Designing a minibinder against a DUF7793 domain protein

The target is a DUF7793 domain-containing protein from Herpetosiphon.

Target sequence: MTMYSRQIDAQTRTAQFSYDPRGILWIISLPAAQESPADATENVAVMQRLLANRPNSAVILDMRALEAIDREARHIYTSGDTKFPTRALAIVVESATSRITGNLYMTISRGSGRPTRMFQTPADAEIWAVNQLN

Starting binder sequence: MSESEYLNALQIGLMLATAQADIIFARREAKSRKTQDELEDIKDEAAEEALELIESGGKTPDEIVDEFDDRIDEGIRELLRRHR

A model of the two together, with the target as the first chain:
């Protein structure tokens, strides 16, 4: 995949946000970022602003550079008022996903109506996400 | 909370908790295949228990995700204790 320049549309203390013309919002953790609840609140607000008029979008959350996201910050993302308004969600983390853990996410993803999947590389996440938008 | 909202919250919470566990492990246990296999076992056990809680009902997404996170945290602490 050509690394066509992604225009930086926003940056928070912990992440860079880029929306590309194929309908993918890239959210890339900044090096060594440690997400607090305030950071999660900021990131949700930016994501929702960038997706407000873009209902057919996928999100790729590239967490490879992230140092930490604490429990209270994670609760912000799961709040009932904090909905991810996306057609698909990809998460990039270098670790291997176990068979059972992968099955858990596929089962929940199927029931929620939003395809969600973990990947080890952004290239694989990108291929998958583009397919979900078709 | 609707079923869709419930599953969406679980989806995000469990994915982020798993990502956090992987990040912590990568920082602390870079090189041992045996230790990597043990982390995968810890994640598998936690995921199996999370599925049981989801199927039984009666717990909120945050409760299930916090229990999942606690089980992984305890497993990692035990792993580190055994390898000191």
């Amino acid at each position: 995949m050509t690394m066509y320049s992604r225009q930086i549309d926003a940056q928070t203390r912990t992440a860079q946000f880029s929306y590309d013309p194929r309908g993918i919002l890239w959210i890339i953790s900044l090096p060594a970022a440690q997400e607090s609840p305030a950071d999660a609140t900021e990131n949700v607000a930016v994501m929702q602003r960038l997706l407000a008029n873009r209902p057919n979008s996928a999100v790729i959350l590239d967490m490879r550079a992230l140092e930490a996201i604490d429990r209270e910050a994670r609760h912000i993302y799961t709040s009932g008022d904090t909905k991810f308004p996306t057609r698909a969600l990809a998460i990039v983390v270098e670790s291997a996903t176990s068979r059972i853990t992968g099955n858990l996410y596929m089962t929940i993803s199927r029931g929620s109506g939003r395809p969600t999947r973990m990947f080890q590389t952004p290239a694989d996440a990108e291929i998958w996400a583009v397919n979900q938008l078709n | 909370m609707s079923e869709s909202e419930y599953l969406n919250a679980l989806q995000i919470g469990l994915m982020l908790a798993t990502a956090q566990a992987d990040i912590i492990f990568a920082r602390r246990e870079a090189k041992s295949r045996k230790t990597q296999d043990e982390l995968e076992d810890i994640k598998d056990e936690a995921a199996e228990e999370a599925l049981e809680l989801i199927e039984s009902g009666g717990k909120t997404p945050d409760e299930i995700v916090d229990e999942f996170d606690d089980r992984i945290d305890e497993g990692i602490r035990e792993l580190l204790r055994r390898h000191r």

All structures and binding effects described here come from computation, and none has been measured in the laboratory.

Trial 1 makes the substitution Gln20Asp in the binder's first helix, and predicted affinity is lower. Gln20 lies against target Ile69 and Arg74 and hydrogen bonds to the Ile69 backbone. Aspartate instead bonds to target Glu94 and Ser95, with the binder in a different pose. The shorter side chain probably cannot reach the original site. The starting sequence remains the working design.

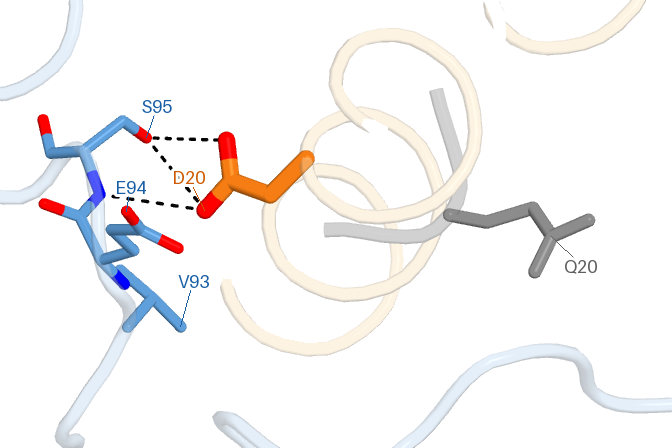
Gln20Asp near target Val93, Glu94 and Ser95, with the old binder laid onto the new pose, the old side chain gray, the new one orange and target residues blue. Throughout, dashed lines are the polar contacts of just the one model drawn; only those that persist from model to model count as bonds in the text.

Trial 2, Ala47Val in the second helix, brings a large predicted loss and is dropped. Alanine rests against target Leu104, whereas valine meets target Ile100 in a changed pose. This suggests a tight spot with little room for a branched side chain.

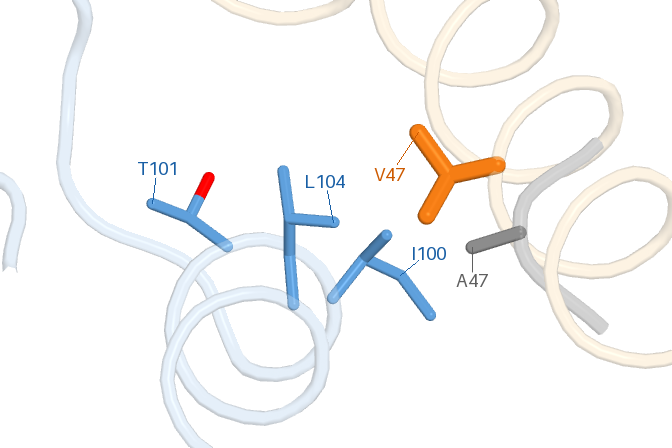
Ala47Val with target Ile100, Thr101 and Leu104.

In trial 3, Gln11Leu in the first helix is expected to enhance affinity. Glutamine hydrogen bonds to target Ser112, Arg114 and Thr116. Leucine gives up those bonds, keeps contact with target Ile108 and Thr116, and adds Tyr105 and Ser109. Binder Ser4 and Asn8 now supply hydrogen bonds to Ser112. A nonpolar side chain plausibly suits this partly hydrophobic site better, since burying an amide means stripping away its water. Leu11 joins the working design.

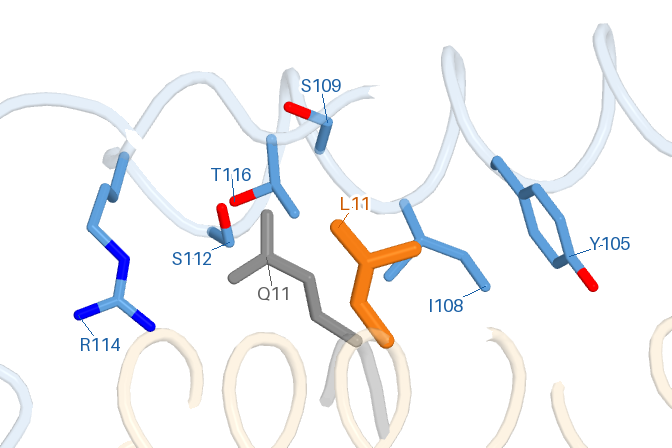
Gln11Leu among target Tyr105, Ile108, Ser109, Ser112, Arg114 and Thr116.

With Thr35Ser in trial 4, the modelled interface improves, and the substitution is kept. Neither residue at this second-helix position makes steady contact with the target. Elsewhere, the backbone of binder Lys43 gains a hydrogen bond to target Thr101, while binder Asp22 loses one to target Ser95. The contacts offer no clear explanation for the gain.

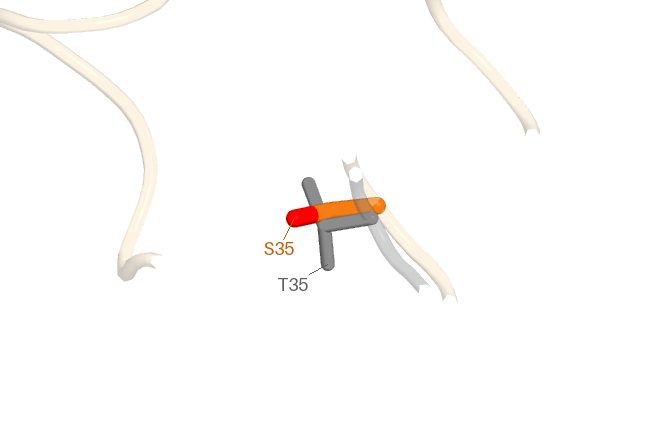
Thr35Ser, with no target residue near enough to draw.

Trial 5 introduces Leu10Glu in the first helix, which is predicted to diminish binding sharply. Leucine covers target Ile108, but glutamate only grazes target Thr78. The pose shifts, and binder Leu7 also loses its hold on target Ile108 and Gly111. A charged group is probably a poor cover for this hydrophobic surface, and Leu10 stays.

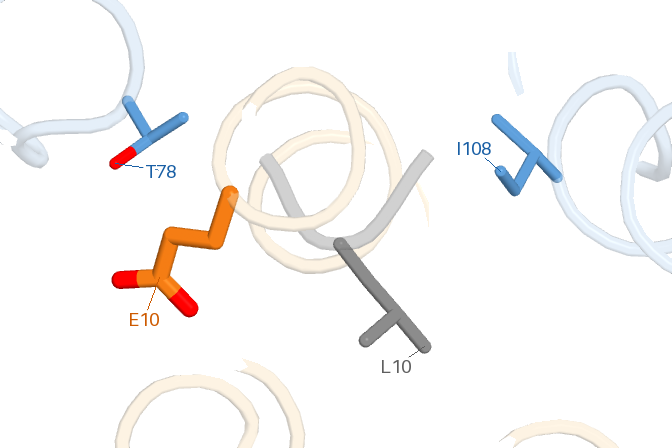
Leu10Glu with target Thr78 and Ile108.

For trial 6, Asp22Gly, predicted affinity is lower. Aspartate, farther along the first helix, sits against target Ser95, which glycine hardly reaches. Losing that contact may account for the result, as may glycine's tendency to loosen a helix. The working design keeps Asp22.

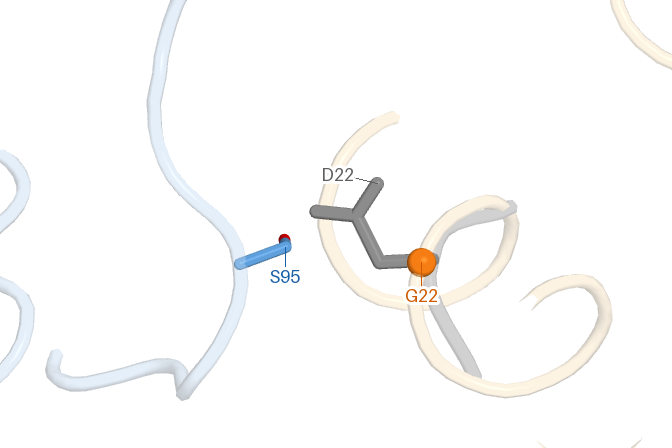
Asp22Gly beside target Ser95.

Trial 7 pairs Ile12Leu/Thr18Ser, both in the first helix, for a predicted gain. Position 12 stays against target Phe84 and trades Leu89 for Tyr77. Ser18 lacks the hydrogen bond that threonine makes to target Tyr105. Meanwhile, binder Asn8 settles against target Ser112 and Arg114, and binder Asp22 regains its bond to Ser95. Leucine may fit the aromatic patch better, but neither substitution is tested alone, so the credit cannot be assigned. Both are carried forward.

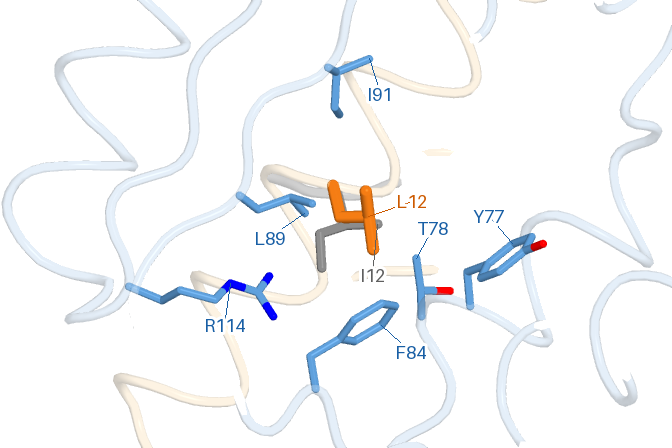
Ile12Leu among target Tyr77, Thr78, Phe84, Leu89, Ile91 and Arg114.

Under Asn8Tyr/Asp69Asn in trial 8, the modelled interface deteriorates markedly. Tyr8 reaches target Phe84 and still touches Arg114, but loses asparagine's hydrogen bond to Ser112. In the binder's third helix, Asp69 forms salt bridges with target Arg71 and Arg74. Neutral asparagine stays against Arg71 and hydrogen bonds to Arg74, but cannot pair with their charges. Either substitution could be responsible, and neither is kept.

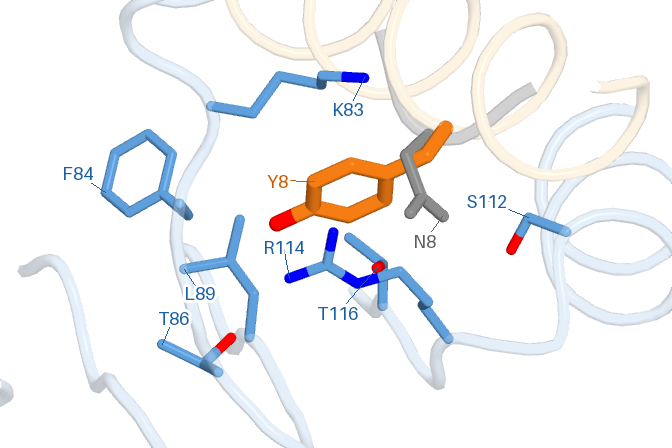
Asn8Tyr with target Lys83, Phe84, Thr86, Leu89, Ser112, Arg114 and Thr116.

Trial 9, Leu7Gln/Arg27Tyr, is expected to reduce affinity. Gln7 touches the same target residues as leucine, Ile108, Gly111 and Ser112, but brings a polar group to them. Nearby, binder Ser4 loses its bond to the Ser112 backbone. At the far end of the first helix, arginine and tyrosine alike only brush target Glu67. Position 7 therefore seems the likelier cause, though the pairing leaves this unproven. Both substitutions are discarded.

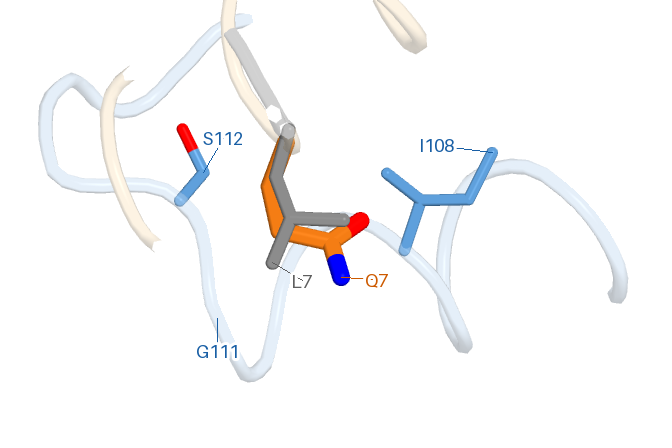
Leu7Gln against target Ile108, Gly111 and Ser112.

Trial 10 combines Leu14Ile/Gln20Glu and leaves predicted affinity essentially unchanged. In the middle of the first helix, Ile14 keeps leucine's contact with target Leu104 and adds Ile100. Glu20 preserves the hydrogen bond to the backbone of target Ile69, though it no longer lies against Arg74. Glutamate has glutamine's length, which supports the idea that aspartate falls short here, although opposing effects could be hidden within the pair. The working design stays as it is.

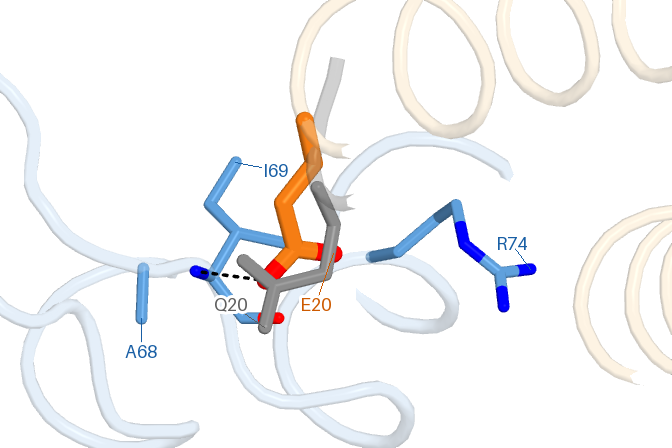
Gln20Glu with target Ala68, Ile69 and Arg74.

In trial 11, Ile54Val makes no appreciable difference to predicted binding and is not adopted. Isoleucine reaches from the second helix to target Ile108, while the smaller valine has no steady contact. The lost contact seems dispensable, perhaps because binder Leu7, Leu10 and Leu11 already surround Ile108.

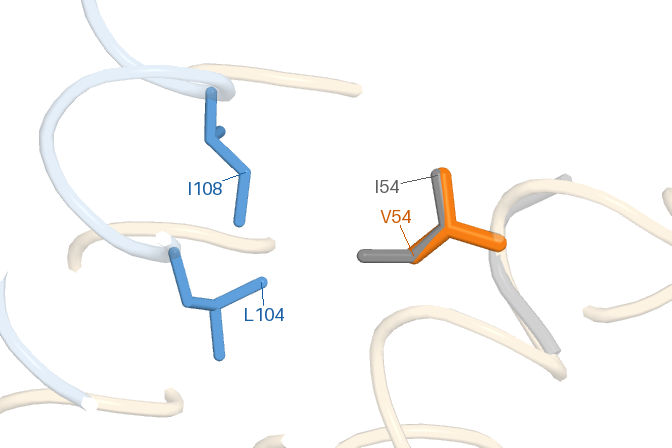
Ile54Val near target Leu104 and Ile108.

Trial 12 tests Arg27Lys, and the modelled interface is about as good as before. Arginine scarcely meets target Glu67, whereas lysine lies against it and hydrogen bonds to its backbone. Such a bond at the edge of an interface probably gains little over bonding to water. Arg27 is retained.

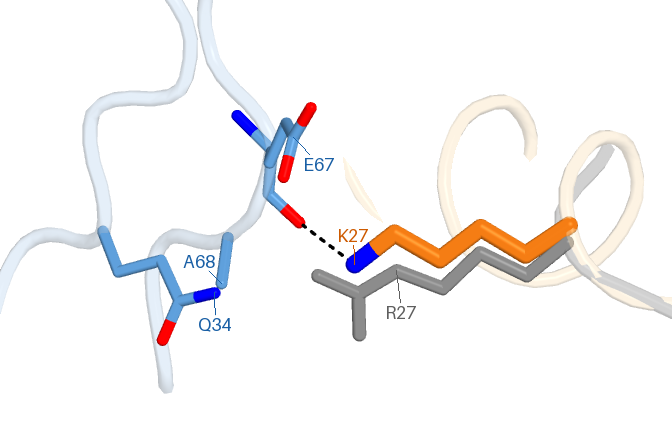
Arg27Lys with target Gln34, Glu67 and Ala68.

Leu11Val/Asp66Gly, in trial 13, gives a steep predicted loss. Val11 still touches target Tyr105 and Ile108 but falls short of Ser109 and Thr116. In the third helix, Gly66 gives up aspartate's salt bridge to target Arg71 and its hydrogen bond to His75. Poorer filling, lost charge pairing and a more flexible helix could each contribute, and this trial cannot separate them. The pair is dropped.

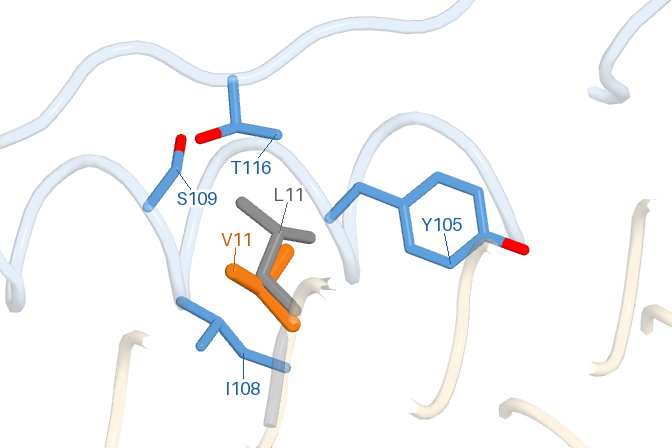
Leu11Val among target Tyr105, Ile108, Ser109 and Thr116.

With Asp62Gln in trial 14, predicted affinity holds about level. Glutamine, also in the third helix, stays against target His75 but loses aspartate's hydrogen bond to target Thr78. Neither that bond nor the negative charge appears essential here. The working design keeps Asp62.

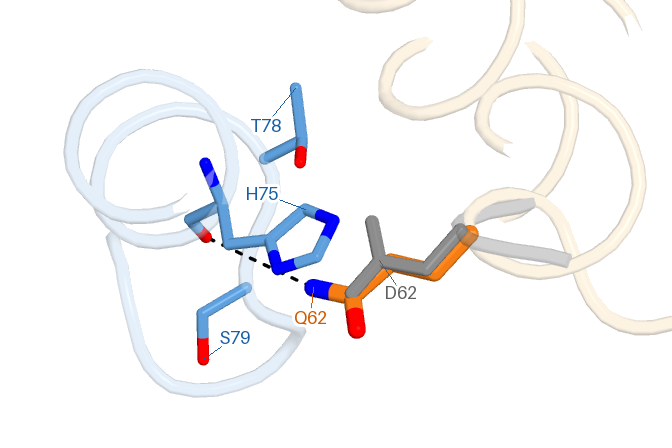
Asp62Gln beside target His75, Thr78 and Ser79.

Trial 15, Leu14Asp, is expected to reduce affinity greatly and is set aside. Leucine rests on target Leu104, while aspartate makes only glancing contact with Leu104, Tyr105 and Ile108. Since isoleucine is tolerated in trial 10, the position probably needs hydrophobic bulk more than one exact shape.

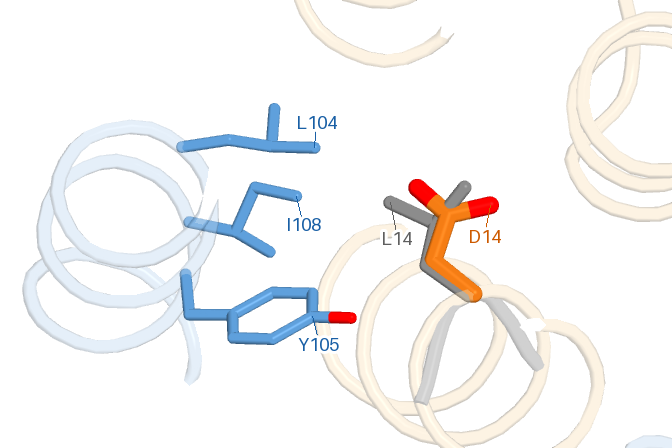
Leu14Asp facing target Leu104, Tyr105 and Ile108.

In trial 16, Asp22Lys is predicted to diminish binding severely and is not kept. Aspartate's hydrogen bond to target Ser95 disappears, and lysine finds no steady partner. The pose shifts, and even the distant contact between binder Leu12 and target Phe84 is lost. Taken with the glycine result, this suggests that the site favors a short side chain able to accept a hydrogen bond.

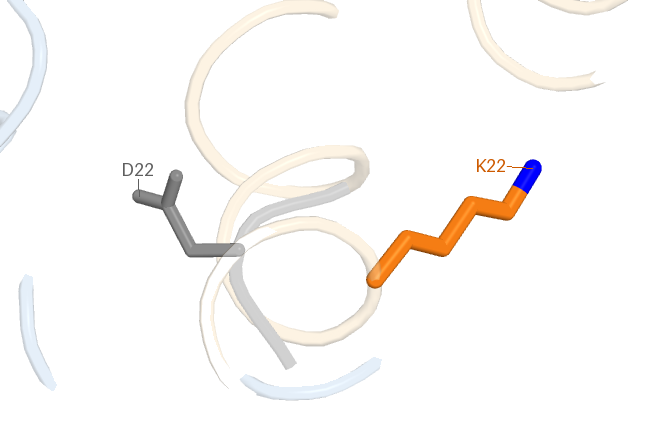
Asp22Lys, with the old binder laid onto the new pose and no target residue near enough to draw.

The best design overall carries Gln11Leu/Ile12Leu/Thr18Ser/Thr35Ser. Its predicted affinity is much higher than that of the starting binder, and its interface is modelled with confidence.

Final binder sequence: MSESEYLNALLLGLMLASAQADIIFARREAKSRKSQDELEDIKDEAAEEALELIESGGKTPDEIVDEFDDRIDEGIRELLRRHR

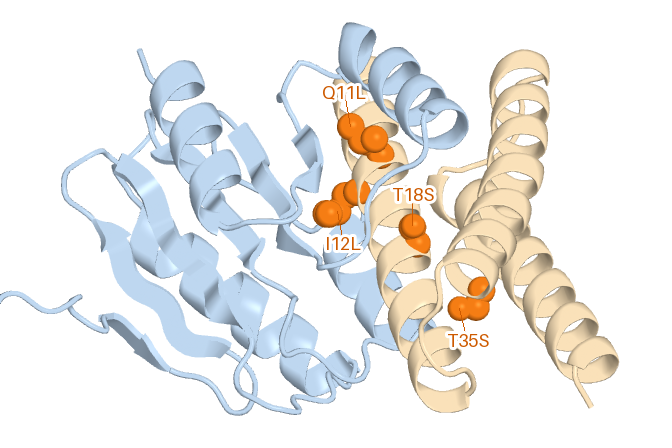
The final complex, with the target pale blue, the binder pale orange and side chains that differ from the start shown as orange spheres.

The predictions favor a binder whose first helix presents a hydrophobic face. Leucines at binder positions 10, 11 and 14, and probably 7, suit the target surface around Leu104, Tyr105 and Ile108, and Leu12 meets target Tyr77 and Phe84. Binder Met15 and Leu16 extend this face, although neither is varied. Position 47 appears to need a small side chain.

Around this core, the models favor Asp22 for target Ser95 and a side chain of glutamine's length at binder position 20 for the backbone of target Ile69. Binder Asn8 at target Ser112, and the acidic binder residues 66 and 69 facing target Arg71 and Arg74, also look worth keeping, though the evidence comes only from paired substitutions. Binder positions 27, 54 and 62 tolerate modest changes. The predictions argue against negative charges at positions 10 and 14, a shorter side chain at 20, glycine or lysine at 22, and added bulk at 47.